The target was fatty acid binding protein 5 from Neognathae.

Target sequence: MAIDAFLGKWCLVSSEGFEEYMKELGVGMAMRKMGSMAKPDVYIIQDGDTITMKTESTFKTSQFSFKLGEKFEENTLDGRKTQTLVSLKDDGSLIQEQEWDGKKTTITRKLVDGQLVVECDMNGVKCVRVYQKA

Starting binder sequence: SDDDDEDKAEELEEEIEEKIEQLAEEIRHPRRKFAKKYEKIKKNGGDSGKLLELFKKHEETYEALQKQFEEIEELIEELEAEIAKQQ

A model of the two together, with the target as the first chain:
């Protein structure tokens, strides 16, 4: 399967720009502090055409299921309700586009040297979070 | 008064901190149990149907904890409103 390399358990090992990204999303100061202290594990599984991503953080868990190329409603970990589309690019990257209240953010996932690199972009404010396969 | 406002904000901060600590402790066990069950399924062939059932069951277990998180969010909003009144 084209996404097989993304499947598994991923543990956060580095994070750059996350607080500024959350601020651009509209996340309040107290919730940004909580988010910055969290050490999430991300689980990605597939059953047939359905992909499920589950995030287990210190204070909250979040899970969503989708099919590539099909829009769905996502309840994000930070409390937004978005119209979300996840697609696979020719270079193997997963692109997650979230839209809500006339706003848009893009989350790009790619594999680099066995690590999961997650790049988030909101209005040009960028965040990079790197996960190790567990 | 100013003293009453400061006391209320301090009480909210203490309540929020206490509830955050309680929630983090209550999440620790289900999170560990989930991870152990995940590893067991993975070692036994990683059947996608069994993994999906595990994810669904864990989500159901988590609903009460999600309500506790929502209560914390409400207290944070109340704290922010209380702080704004002191401006």
């Amino acid at each position: 399967m084209a996404i097989d390399a993304f499947l598994g358990k991923w543990c956060l090992v580095s994070s750059e720009g996350f607080e500024e990204y959350m601020k651009e999303l509209g996340v309040g100061m107290a919730m940004r502090k909580m988010g910055s202290m969290a050490k999430p594990d991300v689980y990605i599984i597939q059953d047939g055409d359905t992909i499920t991503m589950k995030t287990e953080s210190t204070f909250k868990t979040s899970q969503f299921s989708f099919k590539l190329g099909e829009k769905f409603e996502e309840n994000t970990l930070d409390g937004r309700k978005t119209q979300t589309l996840v697609s696979l690019k020719d270079d193997g990257s997963l692109i997650q586009e979230q839209e809500w209240d006339g706003k848009k953010t893009t989350i790009t996932r790619k594999l680099v040297d066995g690590q999961l690199v997650v790049e988030c972009d909101m209005n040009g404010v960028k965040c990079v979070r790197v996960y190790q396969k567990a | 008064s100013d003293d009453d406002d400061e006391d209320k904000a301090e009480e909210l901060e203490e309540e929020i901190e206490e509830k955050i600590e309680q929630l983090a402790e209550e999440i620790r066990h289900p999170r560990r149990k989930f991870a152990k069950k995940y590893e067991k399924i993975k070692k036994n062939g990683g059947d996608s149907g069994k993994l999906l059932e595990l994810f669904k069951k864990h989500e159901e277990t988590y609903e009460a904890l999600q309500k506790q998180f929502e209560e914390i969010e409400e207290l944070i909003e109340e704290l922010e409103a209380e702080i704004a009144k002191q401006q």

All structures and effects described here were predicted by computation and judged at the binding interface, not measured.

The first candidate combined R31E and E73M, and computed binding went down sharply. Arg31, in the binder's first helix, had formed a salt bridge with target Asp41 and hydrogen bonds to the backbone of target Lys39, Glu56 and Ser57. Binder Glu73, in the second helix, had rested on target Met31. The candidate could not be placed reliably, plausibly because glutamate put a negative charge beside acidic target residues. The starting design remained the current lead.

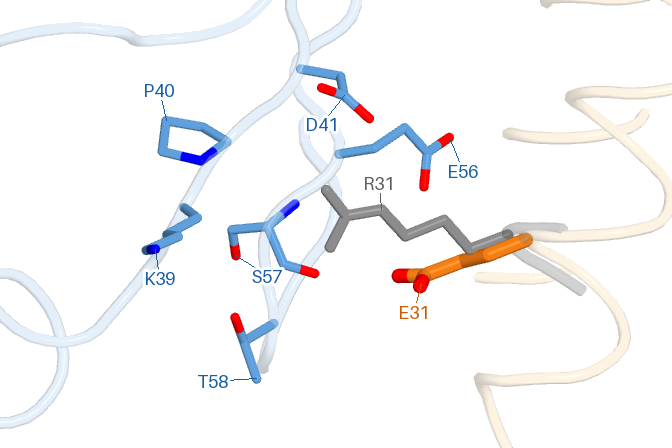
R31E overlaid on the earlier pose near target Asp41, Glu56 and Ser57, with the old side chain gray, the new one orange and target residues blue. Throughout, dashed lines are the polar contacts of just the one model drawn; the description keeps to bonds found in a majority of the models.

With I20L, Q66N, E73Q and E77F, computed binding went up. Binder Leu20 lay against target Met34 and Phe59 as isoleucine had, and Gln73 stayed on target Met31. Asn66 gained a hydrogen bond to the backbone of target Thr61, where the longer glutamine had made no lasting contact, while Phe77 did not engage. The new bond may have helped, although no change was tested alone. This candidate became the current lead.

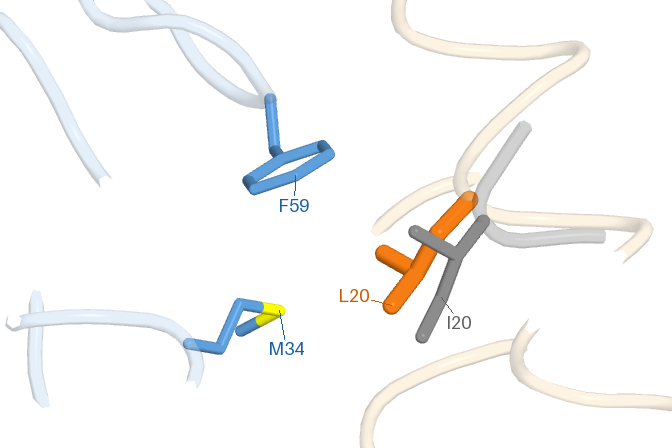
I20L beside target Met34 and Phe59.

L20W and G49N together were computed to be unfavorable. Binder Trp20 kept leucine's partners, target Met34 and Phe59, and position 49 still only grazed target Asp47. Binder Asn66, however, lost its hydrogen bond, perhaps because the bulky indole shifted the fit. Neither change was kept.

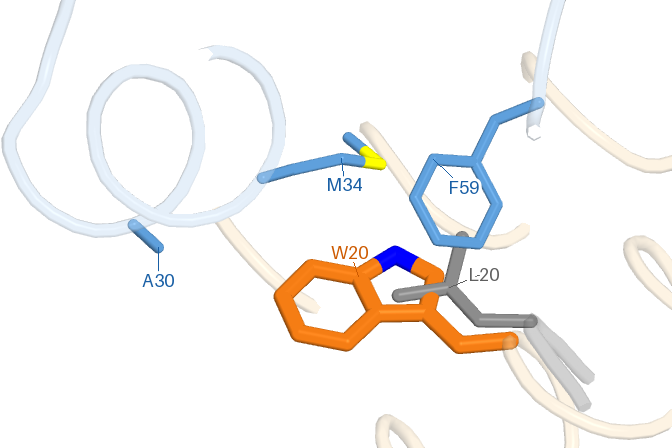
L20W near target Ala30, Met34 and Phe59.

Computed binding went down steeply with R31F, Q73L and E80M, and the current lead stood. No credible complex emerged. Phenylalanine could not supply the charge or hydrogen bonds of binder Arg31, a likely cause. The candidate also replaced Gln73, which had touched target Met31, and Glu80, which had bonded to the backbone of target Met29 and Ala30.

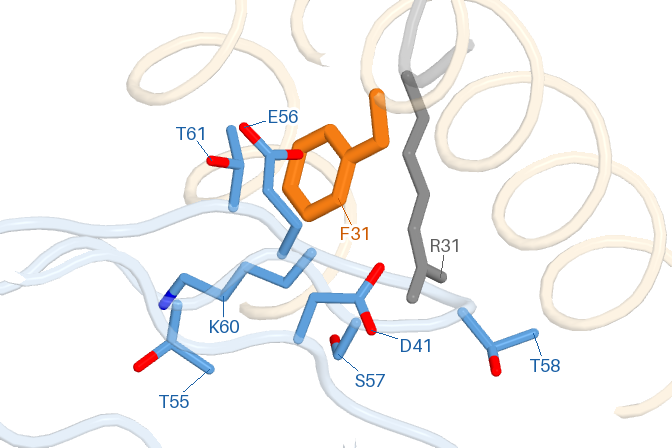
R31F superimposed on the earlier pose near target Asp41, Glu56 and Ser57.

The next candidate, carrying I27G, N44Q, L51Y and F69Y, was computed to be strongly unfavorable and was dropped. In the current lead, binder Ile27 touched target Phe59, Leu51 touched target Ile45, and Phe69 lay across target Met34, Phe59 and Lys60, while Asn44 had no regular partner. Glycine removes nonpolar surface and tends to weaken helices, but without a dependable pose the cause remained uncertain.

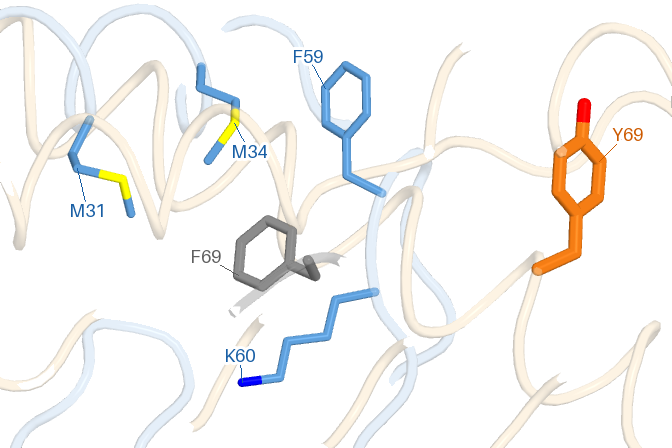
F69Y overlaid on the earlier pose beside target Met31, Met34, Phe59 and Lys60.

L52V with E80D was computed to be favorable and became the current lead. Binder Val52 retained target Asp47 but no longer reached Ile45. Asp80 kept glutamate's hydrogen bonds to the backbone of target Met29 and Ala30 and added one to Met31. Nearby, binder Phe77, Leu79 and Ile83 settled against target Met31, Ala30 and Met29, respectively. The shorter acid may have drawn the end of the second helix closer.

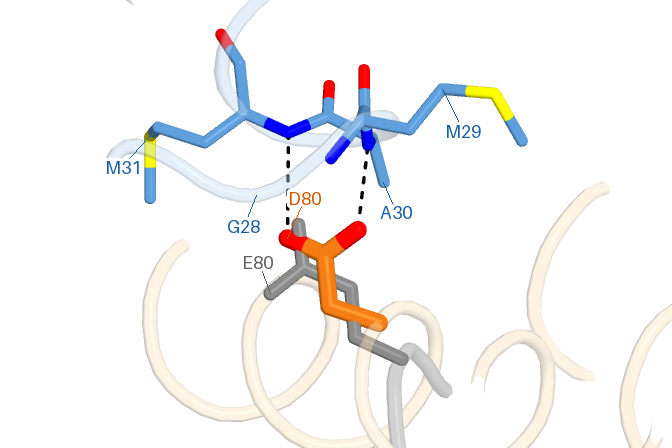
E80D beside target Gly28, Met29, Ala30 and Met31.

I27T, R31K and F55H left computed binding about level and were not adopted. Binder Thr27 stayed on target Phe59 and added a hydrogen bond to the backbone of Thr58. Lys31 lost arginine's polar network, keeping only contact with target Glu56. His55 still covered target Tyr43, Ile45 and Lys54, and bonded to Lys54, but gave up Thr52 and Gln63. Gains and losses may have cancelled, and the complex evidently tolerated lysine at position 31 in this setting.

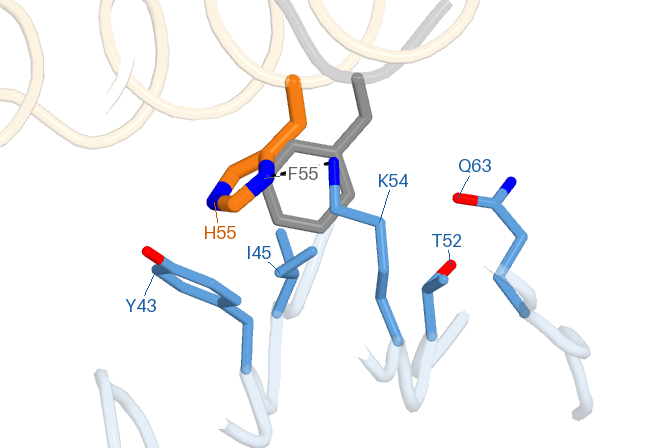
F55H among target Tyr43, Ile45, Thr52, Lys54 and Gln63.

After L23K, Y38F and L51A, computed binding went down, so the current lead was retained. Binder Phe38 added target Gly8 and Ile45 to tyrosine's partners, Lys9 and Tyr43. Lys23 and Ala51 still touched target Phe59 and Ile45, respectively. The contacts alone did not explain the decline, although a charged or very small side chain may cover such nonpolar residues less well than leucine.

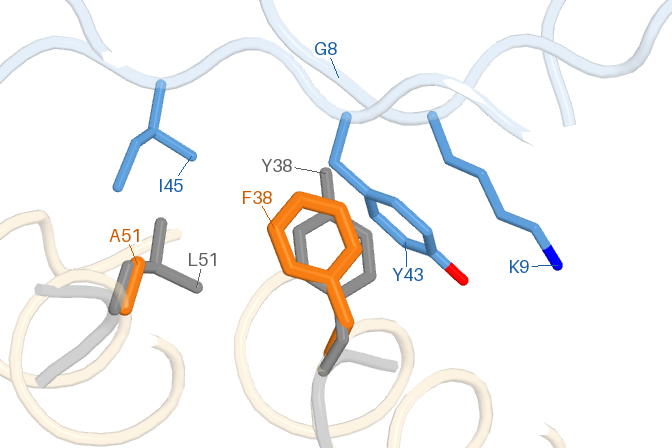
Y38F and L51A near target Gly8, Lys9, Tyr43 and Ile45.

The pair F69Y and A84E was computed to be roughly neutral and was set aside. Binder Tyr69 met target Met34, Phe59 and Lys60 just as phenylalanine had, and position 84 remained uninvolved. The added hydroxyl therefore seemed an unlikely sole cause of the earlier collapse that included F69Y.

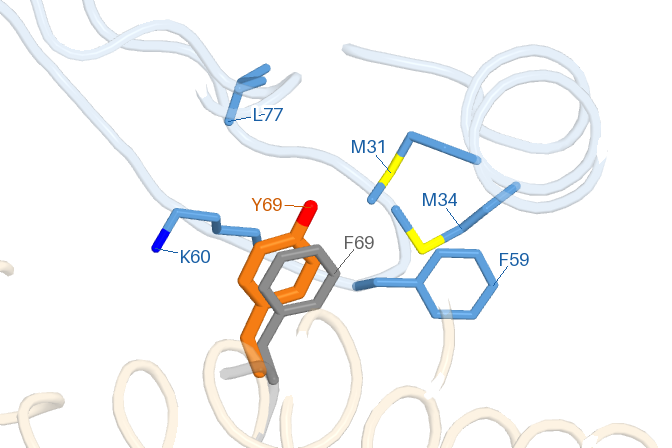
F69Y near target Met31, Met34, Phe59 and Lys60.

Computed binding went up with Y38F, Y62D and E70D, which formed the new current lead. Binder Phe38 exchanged target Lys9 for Gly8 and Ile45 while keeping Tyr43. Asp62 preserved tyrosine's contact with target Thr61 and added a salt bridge to Lys54. Asp70 paired with target Lys60, where glutamate had found no steady partner. Binder Arg31 also rearranged, releasing its bonds to target Lys39, Asp41 and Glu56 and bonding to Thr61 and the Lys60 backbone. Since Y38F had also appeared in an unfavorable candidate, the new charge pairs were the likelier source of the gain.

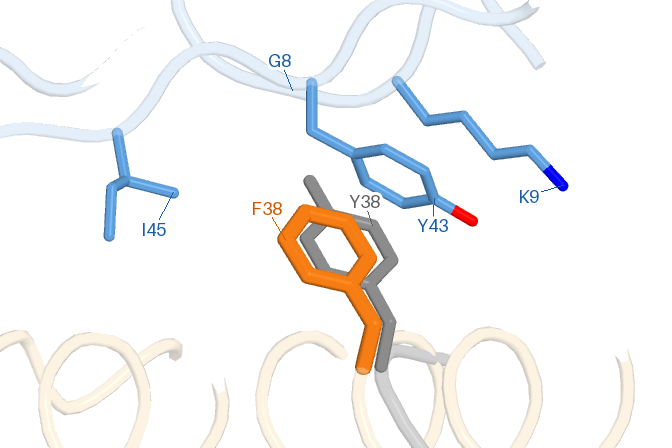
Y38F beside target Gly8, Lys9, Tyr43 and Ile45.

G49K and F69Y made little difference to computed binding, and neither was carried forward. Binder Lys49 merely brushed target Asp47, which glycine had not steadily touched. Tyr69 lost target Met31 but held Met34, Phe59 and Lys60, so most of the aromatic packing survived.

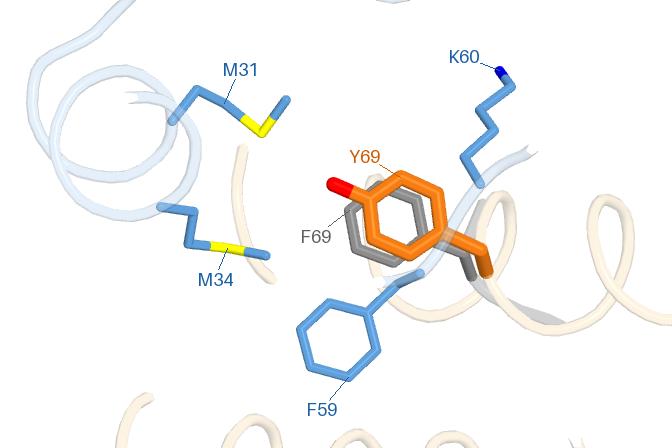
F69Y beside target Met31, Met34, Phe59 and Lys60.

A candidate with R31I, F34V, A35K and V52F was computed to be highly unfavorable and was discarded. It yielded no trustworthy pose. Isoleucine could not reproduce the hydrogen bonds of binder Arg31, and valine offered less surface than Phe34 had presented to target Tyr43 and Lys54. Larger side chains replacing Ala35, near target Lys9 and Tyr43, and Val52, on target Asp47, might also have crowded the interface.

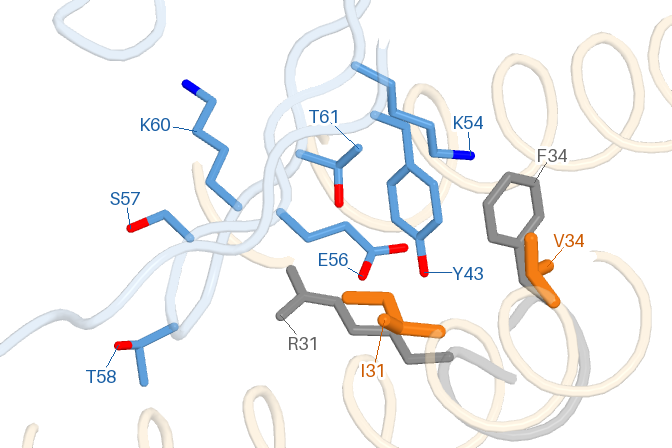
R31I and F34V overlaid on the earlier pose near target Tyr43, Lys54, Glu56 and Ser57.

With E21P, K40E and F69Y, computed binding held steady, as did the current lead. Binder positions 21 and 40 had no consistent target contact before or after, and Tyr69 again lost only target Met31. Proline usually disrupts a helix, so its tolerance here should be read cautiously.

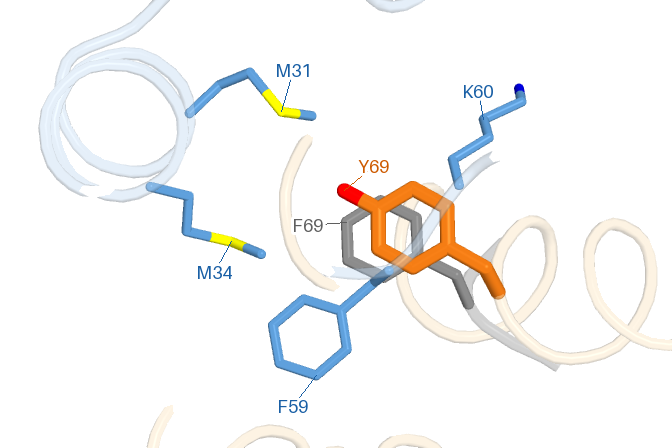
F69Y next to target Met31, Met34, Phe59 and Lys60.

D5V, I27G and F69Y sent computed binding far down and were not retained. No reliable placement was found. Binder Asp5 had been uninvolved and Tyr69 had been tolerated elsewhere, which pointed to I27G, present in both collapses involving F69Y. Because threonine had been accepted at position 27, the need was probably for a side chain against target Phe59, or for a helix less flexible than glycine allows.

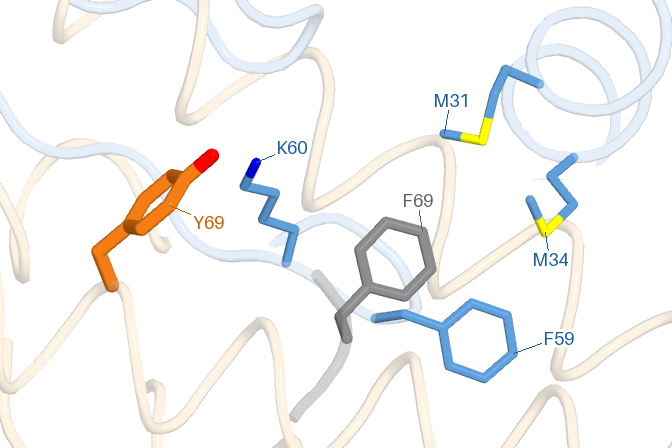
F69Y superimposed on the earlier pose near target Met31, Met34, Phe59 and Lys60.

Computed binding was essentially unchanged by K42E, L51F and E59D, leaving the current lead in place. Binder Phe51 took over leucine's contact with target Ile45, and Glu42 came just within reach of target Gly8 and Lys9. The shorter Asp59 lost glutamate's hydrogen bond to target Gln63, and binder Phe55 let go of target Tyr43 and Gln63, with little apparent net cost.

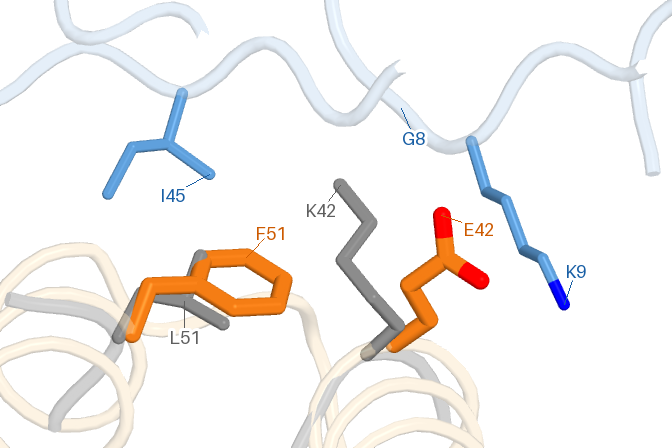
L51F and K42E near target Gly8, Lys9 and Ile45.

E18A, G49K and E60A were computed to be about neutral and were not kept. Binder positions 18 and 60 made no stable contact as either glutamate or alanine, and Lys49 again only skimmed target Asp47.

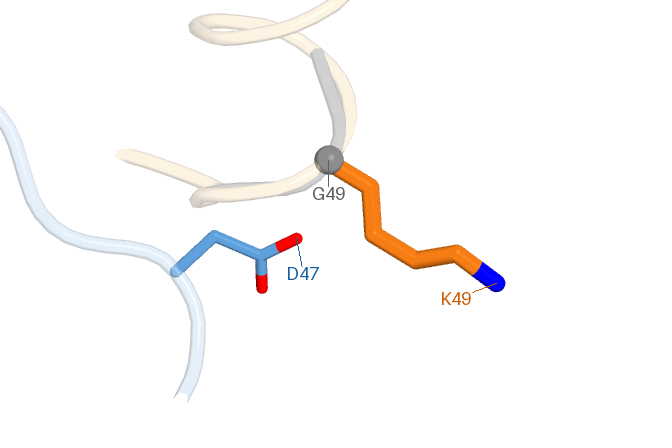
G49K beside target Asp47.

Combining K42E, G49K and E59D left computed binding much the same, and the current lead stayed. Binder Lys49 now formed a salt bridge with target Asp47, while Glu42 grazed target Gly8. Asp59 again lost the hydrogen bond to target Gln63, which may have offset the new charge pair.

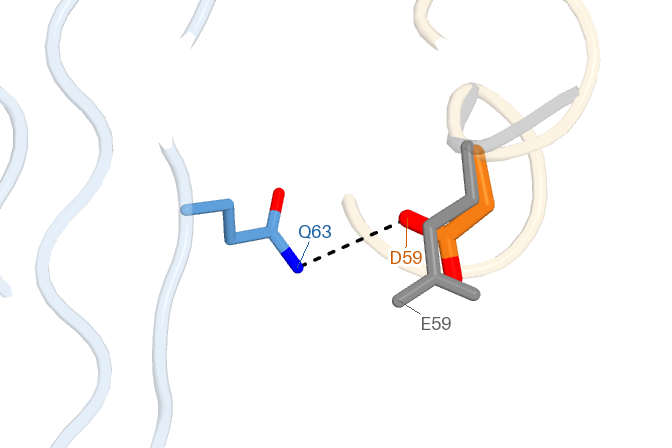
E59D beside target Gln63.

The best design overall carried I20L, Y38F, L52V, Y62D, Q66N, E70D, E73Q, E77F and E80D. Its computed binding was far above that of the starting design, and its interface was predicted with confidence.

Final binder sequence: SDDDDEDKAEELEEEIEEKLEQLAEEIRHPRRKFAKKFEKIKKNGGDSGKLVELFKKHEETDEALNKQFDEIQELIFELDAEIAKQQ

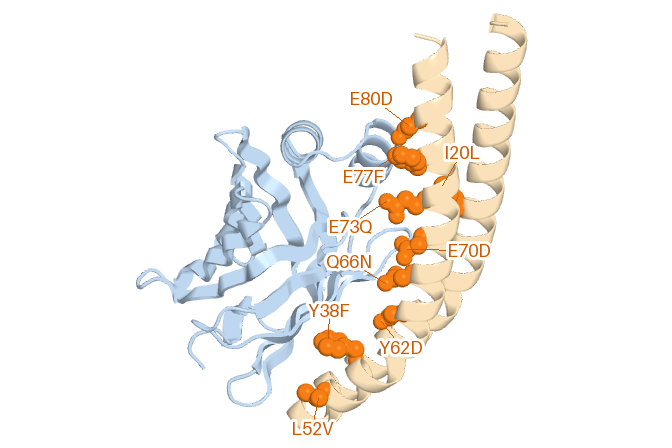
The whole final complex, with the target pale blue, the binder pale orange and side chains that differ from the start shown as orange spheres.

Overall, the predictions favored a binder that covered two largely nonpolar patches. Binder Leu20, Leu23, Ile27, Phe69 and Ile76 covered the patch formed by target Met31, Met34 and Phe59, with medium aliphatic side chains around an aromatic at position 69, where tyrosine also served. Binder Phe34, Phe38, Leu51 and Phe55 covered the strand surface around target Tyr43, Ile45 and Lys54, which suited aromatic rings and leucine.

Between these patches, the predictions favored a long, positively charged side chain at binder position 31 near target Glu56, with arginine supplying hydrogen bonds that lysine lacked. Favorable candidates also introduced short polar residues: Asp62 and Asp70 opposite target Lys54 and Lys60, Asn66 at the backbone of target Thr61, and Asp80, although its backbone contacts did not persist in the final model. The clearest things to avoid were acidic or nonpolar residues at position 31 and glycine at 27, with weaker evidence against tryptophan at 20, lysine at 23 and alanine at 51. Every change was made alongside others, so these preferences remained inferences.